The starting design was a 116-residue nanobody against an HPF/RaiA family ribosome-associated protein from Hufsiella ginkgonis.

Target: MQILSNTDKNIPGNERFHAYLEEKLTTSLHRFSNRITRVEAHLGDENGQRNSDDDKRCLLEAHLVGHQPVVVTAHAAEVEQSINAAIAKLKAALDTVVGKLTDHYR

Starting nanobody: QVQLQESGGGLVQAGGSLRLSCAASGNTDIVDLMGWYRQAPGKEREFVAGIDDRATFYADSVKGRFTISRDNAKNTVYLQMNSLKPEDTAVYYCAAISMALAITYWGQGTQVTVSS

In silico complex, binder last:
């Protein structure tokens, strides 16, 4: 299972945050690792501008073997909270998809 | 069932602009997120932009050049593409996502070609 995050590599500290995100997604999604080829994360970072909106956001896209991608979004006051909320939604969506794939192959 | 109809693609010179539209119909109450993906020849389909009820999301490659917006009254999303580059050449697909049902509905795609 490959983890990709789309953030500006020119921002200091992003590499540590990428490593945190990679470890968290790998650990949290371990039970789906035989179904997921990669997960892409899109964080609600400002493109060089100061953000007056405190609403942090996370989009996760899980690419599956033999199925269309699964996508979720979540919002929170803090970046880590938005990631945790998105992971919870993704796990619920993946449980639904795994259930459908199991029924489909019967 | 959700149906998606894209429009607005075409041929444009580098530095130019295009505006894509995607109208959703059918059971749109289940749609939580709409967005745009693109697929260039020989590449995988990649995320471009998305919009939910609270925020917009952009791939790093298009930030500052593309703007996604929504007209909820018409269940329509738009992608304003400015400062287009040849590397933006792709088939652009509208996507409608139900997170609760774990289903993504796809449009048929519209070709965008950016010539230098």
């Amino acid at each position: 299972m490959q983890i990709l995050s789309n953030t500006d590599k020119n921002i200091p500290g992003n590499e540590r945050f990428h490593a945190y995100l990679e470890e968290k997604l790998t650990t949290s999604l371990h039970r789906f690792s035989n179904r997921i080829t990669r997960v892409e994360a899109h964080l609600g970072d400002e493109n060089g501008q100061r953000n007056s909106d405190d609403d942090k956001r996370c989009l996760l896209e899980a690419h599956l073997v033999g199925h269309q991608p699964v996508v979720v979004t979540a919002h929170a006051a803090e970046v880590e909270q938005s990631i945790n909320a998105a992971i919870a939604k993704l796990k619920a969506a993946l449980d639904t998809v795994v259930g459908k794939l199991t029924d489909h192959y019967r | 069932q959700v149906q998606l109809q894209e429009s607005g693609g075409g041929l444009v010179q580098a530095g130019g602009s295009l505006r894509l539209s995607c109208a959703a119909s059918g059971n749109t109450d289940i749609v939580d997120l709409m967005g745009w993906y693109r697929q260039a020849p020989g590449k995988e389909r990649e995320f471009v932009a998305g919009i939910d009820d609270r925020a917009t999301f952009y791939a790093d490659s298009v930030k500052g050049r593309f703007t996604i917006s929504r007209d909820n009254a018409k269940n329509t999303v738009y992608l304003q593409m400015n400062s287009l580059k040849p590397e933006d050449t792709a088939v652009y697909y509208c996507a409608a996502i139900s997170m609760a049902l774990a289903i993504t509905y796809w449009g048929q795609g519209t070709q965008v070609t950016v010539s230098s």

Both chains are numbered sequentially, without an antibody scheme. All structures, and all judgments of whether binding rose, fell or held, came from computation rather than measurement.

The nanobody lay across the target's strands, with CDR2 against target Arg57, Leu59, Thr73 and His75. CDR3 ran along target Val71 and Val72 and reached helical Ala93. In the framework, binder Tyr37 hydrogen-bonded to target Glu61, Glu44 paired with target Arg38, and Phe47 rested on target His42 and Leu59. Each variant made swaps in the baseline, the best binder up to that point.

## Positions 52 and 100

Aspartate 52 to leucine in CDR2 accompanied alanine 100 to valine in CDR3. Asp52 had hydrogen-bonded to target Thr73 and His75, while Ala100 grazed target Thr96. The pair greatly weakened predicted binding. No reliable pose emerged, possibly because leucine cannot make aspartate's side-chain bonds.

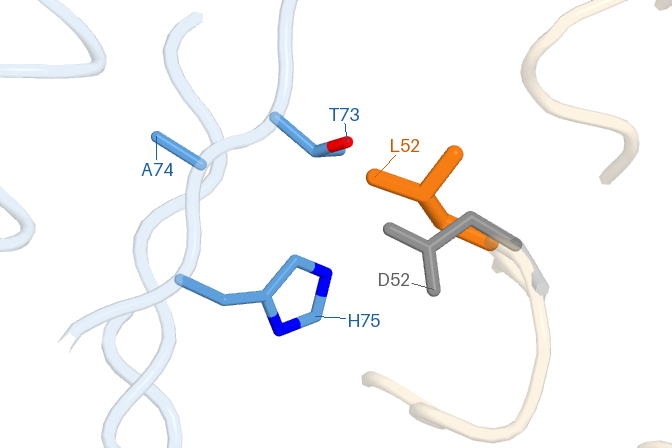
Aspartate 52 to leucine, overlaid on the earlier pose by target Thr73 and His75, with the old side chain gray, the new orange and the target blue. The close-ups each come from a single predicted structure, whose polar contacts are dashed; only those that persist from model to model count as bonds in the text.

## Positions 101 and 104

CDR3 took leucine 101 to tyrosine and threonine 104 to isoleucine. Leu101 had brushed target Thr96 and Lys100, and Thr104's backbone bonded to target Gln68. Predicted engagement was enhanced, making this the baseline. Tyr101 formed a backbone hydrogen bond to target Lys100, while Ile104 kept the existing bond and packed against target Gln68 and Pro69. The larger nonpolar side chain plausibly covered that loop better, though either swap could have helped.

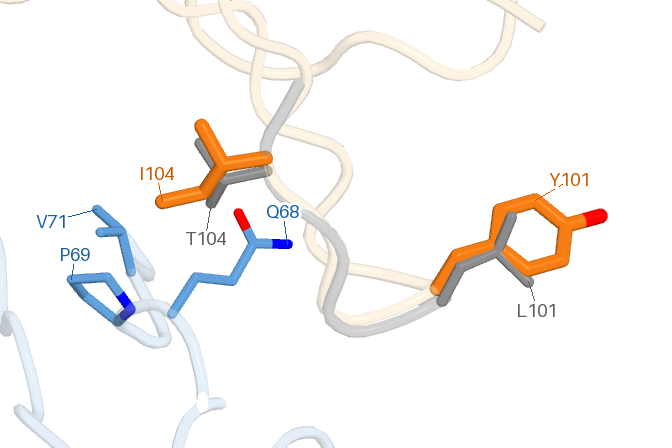
Threonine 104 to isoleucine and leucine 101 to tyrosine, with target Gln68, Pro69 and Val71.

## Positions 52 and 57

Aspartate 52 to glutamine changed the partner of target Thr73 and His75. Phenylalanine 57 to isoleucine removed a CDR2 ring lying on target Arg57, Leu59 and Thr73. The modelled complex was severely destabilized and had no dependable pose. A branched side chain may cover flat strands less well than a ring.

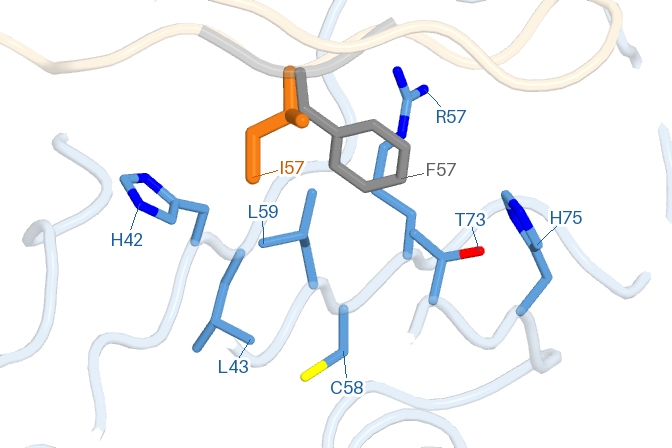
Phenylalanine 57 to isoleucine, overlaid on the earlier pose near target Arg57, Leu59 and Thr73.

## Positions 101 and 103

Tyrosine 101 to arginine came with isoleucine 103 to proline. Tyr101 had bonded to target Lys100, and Ile103 only skimmed target Gln68. The variant was impaired in predicted binding. Arg101 found no steady partner, Pro103 remained peripheral, and binder Ala102 left target Ala93. Positive charge near the lysine, or a stiffened backbone, may have displaced CDR3.

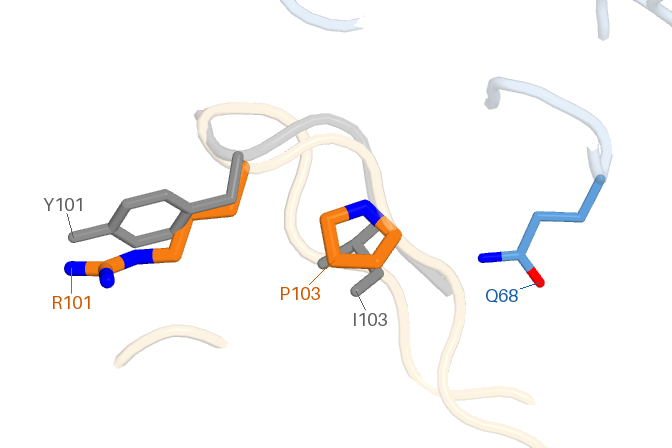
Isoleucine 103 to proline and tyrosine 101 to arginine, with target Gln68.

## Positions 57 and 104

Phenylalanine 57 to tryptophan enlarged the ring on target Arg57, Leu59 and Thr73, and isoleucine 104 to asparagine made the residue on target Gln68 and Pro69 polar. Predicted affinity fell sharply. Yet Trp57 additionally reached target His42 and His75, and Asn104 kept its Gln68 contacts while bonding to the target's Pro69 backbone. Only the packing on Pro69 went, so the contacts hardly explain the drop.

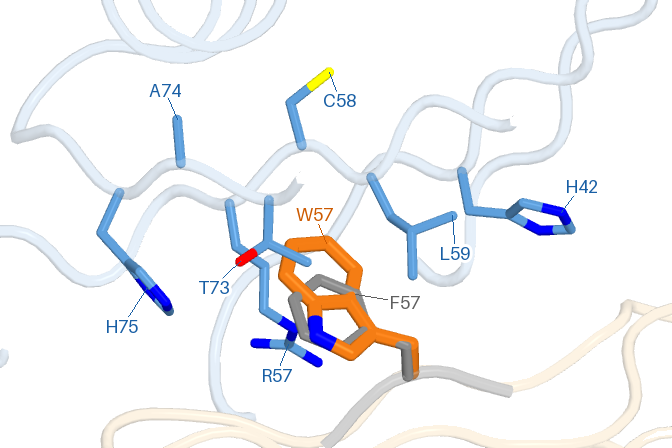
Phenylalanine 57 to tryptophan among target His42, Arg57, Leu59, Thr73 and His75.

## Positions 33 and 55

Leucine 33 to aspartate in CDR1 joined alanine 55 to methionine in CDR2. The old residues had rested on target Thr73 and Arg57, respectively. These swaps greatly weakened computed binding, leaving no credible pose. Burying a charge or crowding the CDR2 turn could each have been responsible.

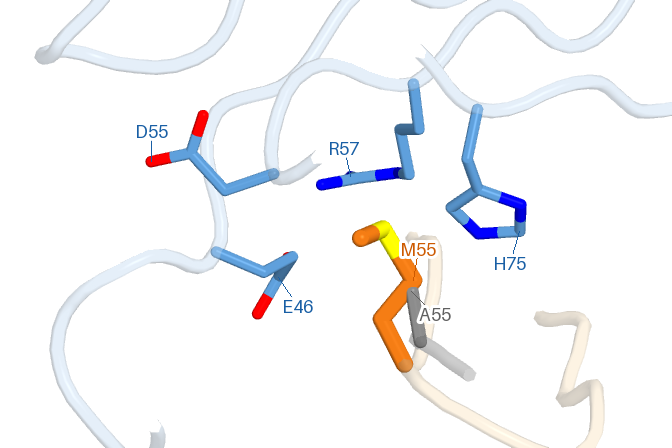
Alanine 55 to methionine near target Glu46, Arg57 and His75.

## Positions 33 and 57

Leucine 33 to glutamate and phenylalanine 57 to leucine altered residues that both covered target Thr73, with Phe57 also on target Arg57 and Leu59. Expected engagement was heavily impaired, and the pose was unresolved. As with aspartate, an acid at 33 probably suited this packing site poorly.

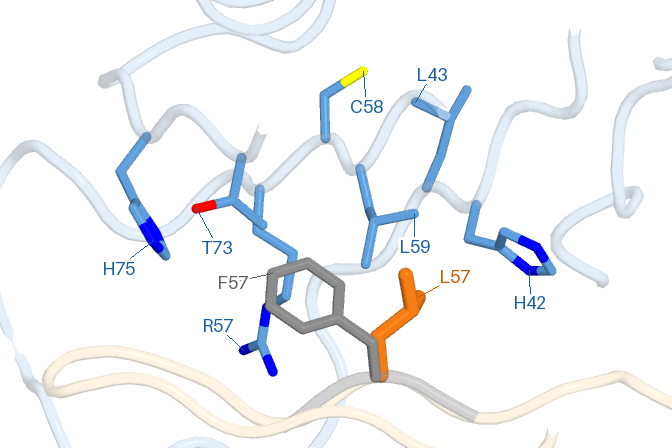
Phenylalanine 57 to leucine, overlaid on the earlier pose near target Arg57, Leu59 and Thr73.

## Positions 52 and 101

Aspartate 52 to tyrosine and tyrosine 101 to valine replaced hydrogen-bond partners of target Thr73 and His75, and of target Lys100, respectively. The predicted complex was strongly destabilized, with no trustworthy pose. A bulky ring may not fit where the short aspartate sat.

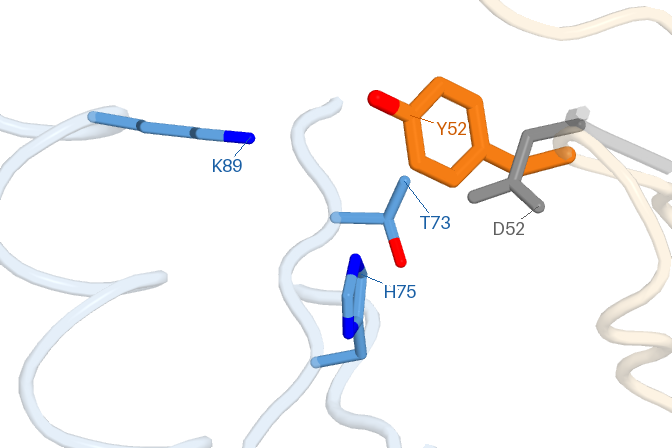
Aspartate 52 to tyrosine near target Thr73, His75 and Lys89.

## Positions 57 and 59

Phenylalanine 57 to leucine returned, now with alanine 59 to threonine. Phe57 had covered target Arg57, Leu59 and Thr73, while CDR2's Ala59 lightly met target Asn6 and His42. This binder fell below the baseline in predicted binding. Leu57 traded target Thr73 for His42, and Thr59 bonded to target Asn6. Binder Met99 reached target Thr73, but Asp52 lost its bond there, and binder Trp106 its bond to target Gln68. The ring may have helped seat Asp52.

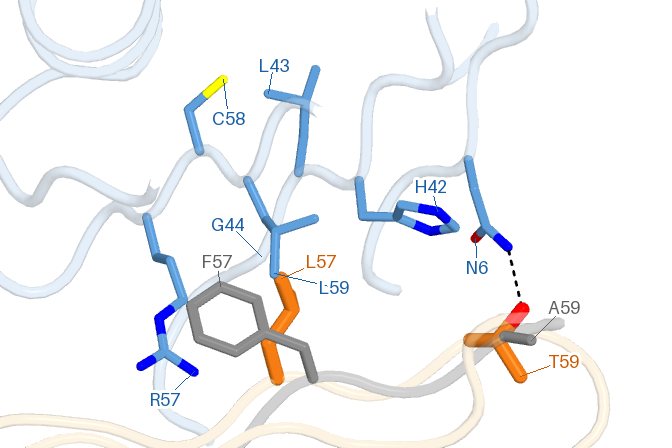
Phenylalanine 57 to leucine and alanine 59 to threonine, with target Asn6, His42, Arg57 and Leu59.

## Positions 100 and 104

Alanine 100 to serine changed a residue grazing target Thr96, while isoleucine 104 to threonine restored the original residue beside target Gln68 and Pro69. Computed affinity declined. Ser100 had no lasting contact, and Thr104 kept only the backbone bond. This suggested, without isolating it, that isoleucine's packing mattered.

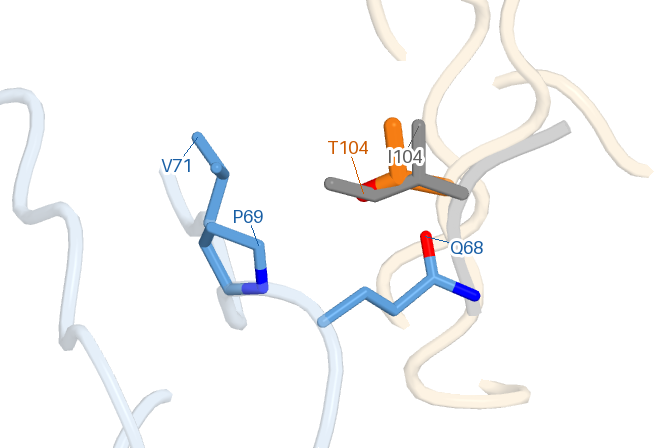
Isoleucine 104 to threonine beside target Gln68, Pro69 and Val71.

## Positions 52 and 104

Aspartate 52 to glutamine, at target Thr73 and His75, was paired with isoleucine 104 to valine, at target Gln68 and Pro69. The swaps weakened predicted binding. Gln52 held target Thr73 but not His75, and Val104 retained only its backbone bond. Binder Phe57 gained target Gly44, while binder Arg54 and Thr56 lost their contacts. Glutamine was perhaps too long and valine too short.

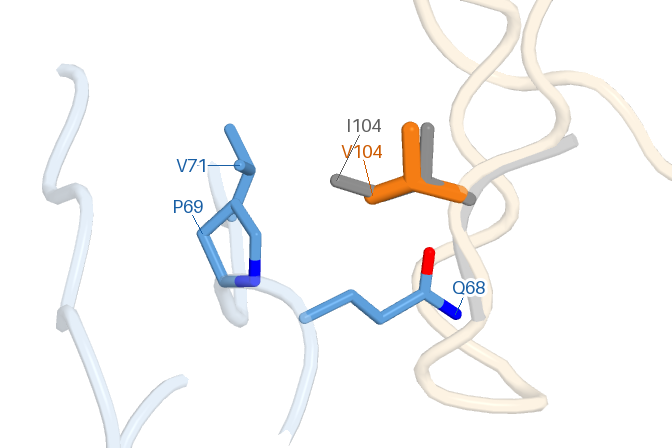
Isoleucine 104 to valine beside target Gln68, Pro69 and Val71.

## Positions 54 and 56

CDR2 took arginine 54 to glutamine and threonine 56 to glutamine. In the baseline, Arg54 formed a salt bridge with target Asp54 and leaned on target His75, while Thr56's backbone bonded to target Arg57. Predicted engagement was roughly preserved, and the baseline stayed. Gln54 still leaned on His75, and Gln56 merely brushed target Gly48 and Arg50. The salt bridge and backbone bond thus appeared dispensable.

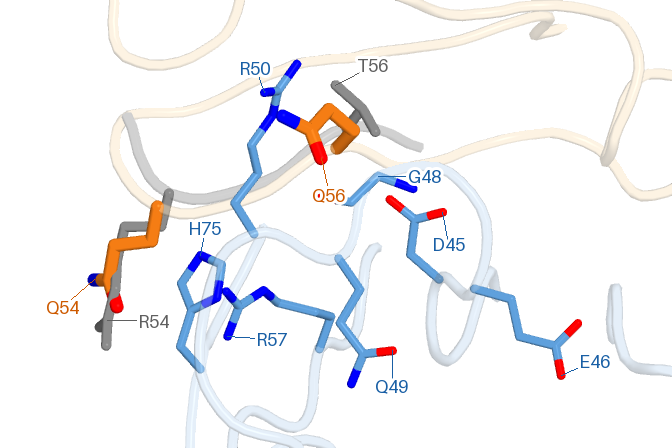
Arginine 54 and threonine 56 to glutamine, near target Gly48, Arg50, Arg57 and His75.

## Positions 52 and 104 revisited

Aspartate 52 to histidine put a ring at the contact with target Thr73 and His75, and isoleucine 104 to proline changed the contact with target Gln68 and Pro69. The modelled complex was badly destabilized and lacked a convincing pose. Proline has no amide hydrogen to donate and may have disrupted the backbone bond, while histidine may have crowded CDR2.

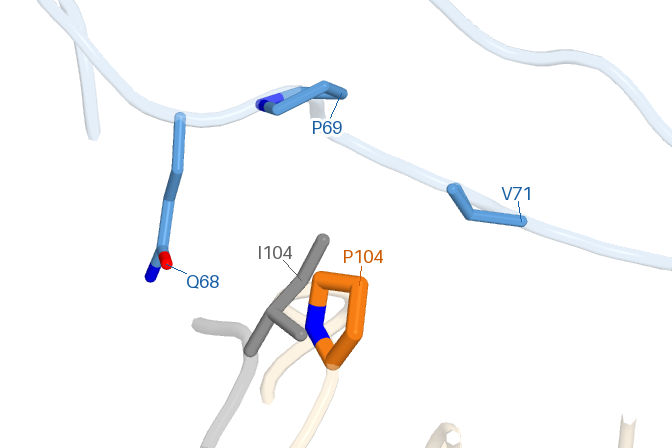
Isoleucine 104 to proline beside target Gln68, Pro69 and Val71.

## Positions 52 and 54

Aspartate 52 to serine shortened the partner of target Thr73 and His75, and arginine 54 to asparagine changed that of target Asp54 and His75. The variant was far poorer in predicted binding. Ser52 made no steady contact, while Asn54 kept only His75. Since losing the salt bridge had been tolerated earlier, position 52 was the likelier cause.

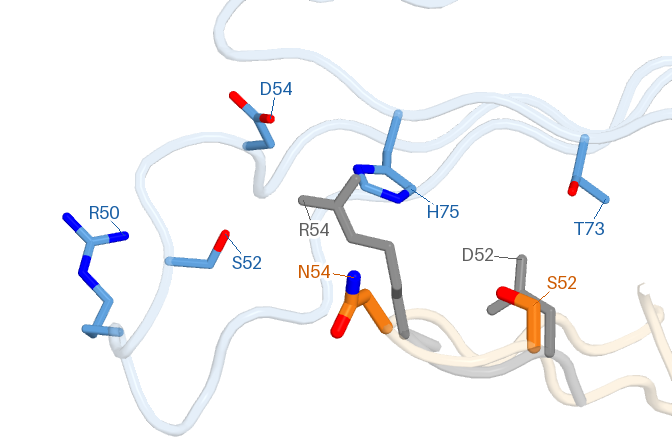
Arginine 54 to asparagine and aspartate 52 to serine, with target Asp54, Thr73 and His75.

## Positions 54 and 104

Arginine 54 to histidine, at target Asp54 and His75, accompanied isoleucine 104 to tyrosine, at target Gln68 and Pro69. Expected affinity decreased. His54 bonded to target His75, while binder Asp52 lost its bond there and Thr56 its bond to target Arg57. Tyr104 left Gln68 to pack and bond along target Pro69 and Val71, and binder Leu33 also reached Val71. The new contacts apparently did not repay those displaced.

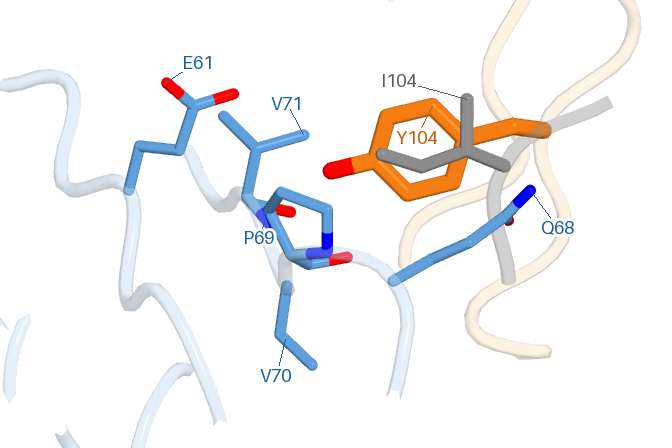
Isoleucine 104 to tyrosine near target Gln68, Pro69 and Val71.

## Positions 52 and 56

Aspartate 52 to glycine removed the side chain bonding to target Thr73 and His75, while threonine 56 to serine trimmed a residue bonded to target Arg57. Together they greatly weakened predicted binding. Ser56 kept its backbone bond but Gly52 had no stable contact, again implicating the missing aspartate.

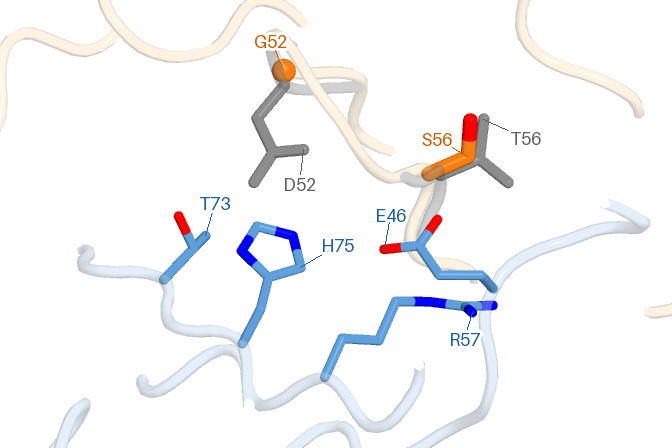
Threonine 56 to serine and aspartate 52 to glycine, with target Arg57, Thr73 and His75.

## Positions 55 and 102

Alanine 55 to glycine came with alanine 102 to proline in CDR3. These alanines had packed on target Arg57 and Ala93, respectively. Predicted engagement was enhanced, and the variant became the baseline. Pro102 nestled among target Val70, Ala93, Thr96 and Val97, while Gly55 only skimmed target Arg57 and His75. Binder Asp52 added packing on His75 and Asp60 a backbone bond to target Asn6, though Trp106 lost target Gln68. Proline probably filled a nonpolar patch between strand and helix, and glycine may have eased the CDR2 turn, but their effects were not separated.

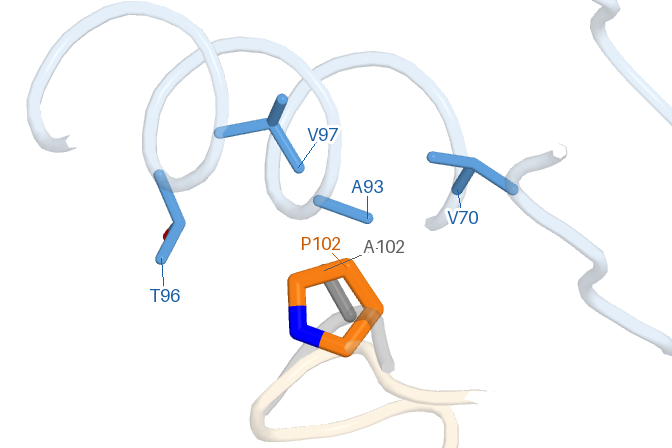
Alanine 102 to proline among target Val70, Ala93, Thr96 and Val97.

## The resulting design

The best design carried Gly55, Tyr101, Pro102 and Ile104. Its predicted binding was far better than the start's, with moderate confidence in the interface.

Final nanobody: QVQLQESGGGLVQAGGSLRLSCAASGNTDIVDLMGWYRQAPGKEREFVAGIDDRGTFYADSVKGRFTISRDNAKNTVYLQMNSLKPEDTAVYYCAAISMAYPIIYWGQGTQVTVSS

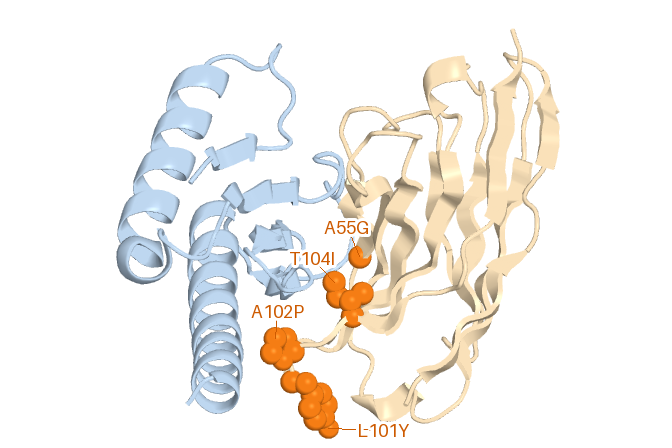
The final complex, with the target pale blue, the binder pale orange and side chains differing from the start as orange spheres.

On the strands, the predictions favored a short, acidic Asp52 bonding to target Thr73 and His75, a Phe57 ring over target Arg57 and Leu59, and nonpolar Leu33 on Thr73. In CDR3 they favored proline at 102 against the helix, isoleucine at 104 on target Gln68 and Pro69, and tyrosine at 101 beside target Lys100. Binder position 55 did best small, while 54 and 56 tolerated glutamine. The contacts of binder Tyr37, Glu44, Phe47, Ile97 and Met99 remained in the final model, but those positions were never varied.

Because swaps came in pairs, these preferences remain inferences. The predictions argued against replacing Asp52 or Phe57, putting acids at 33, adding bulk at 55, and placing smaller, polar or aromatic side chains at 104.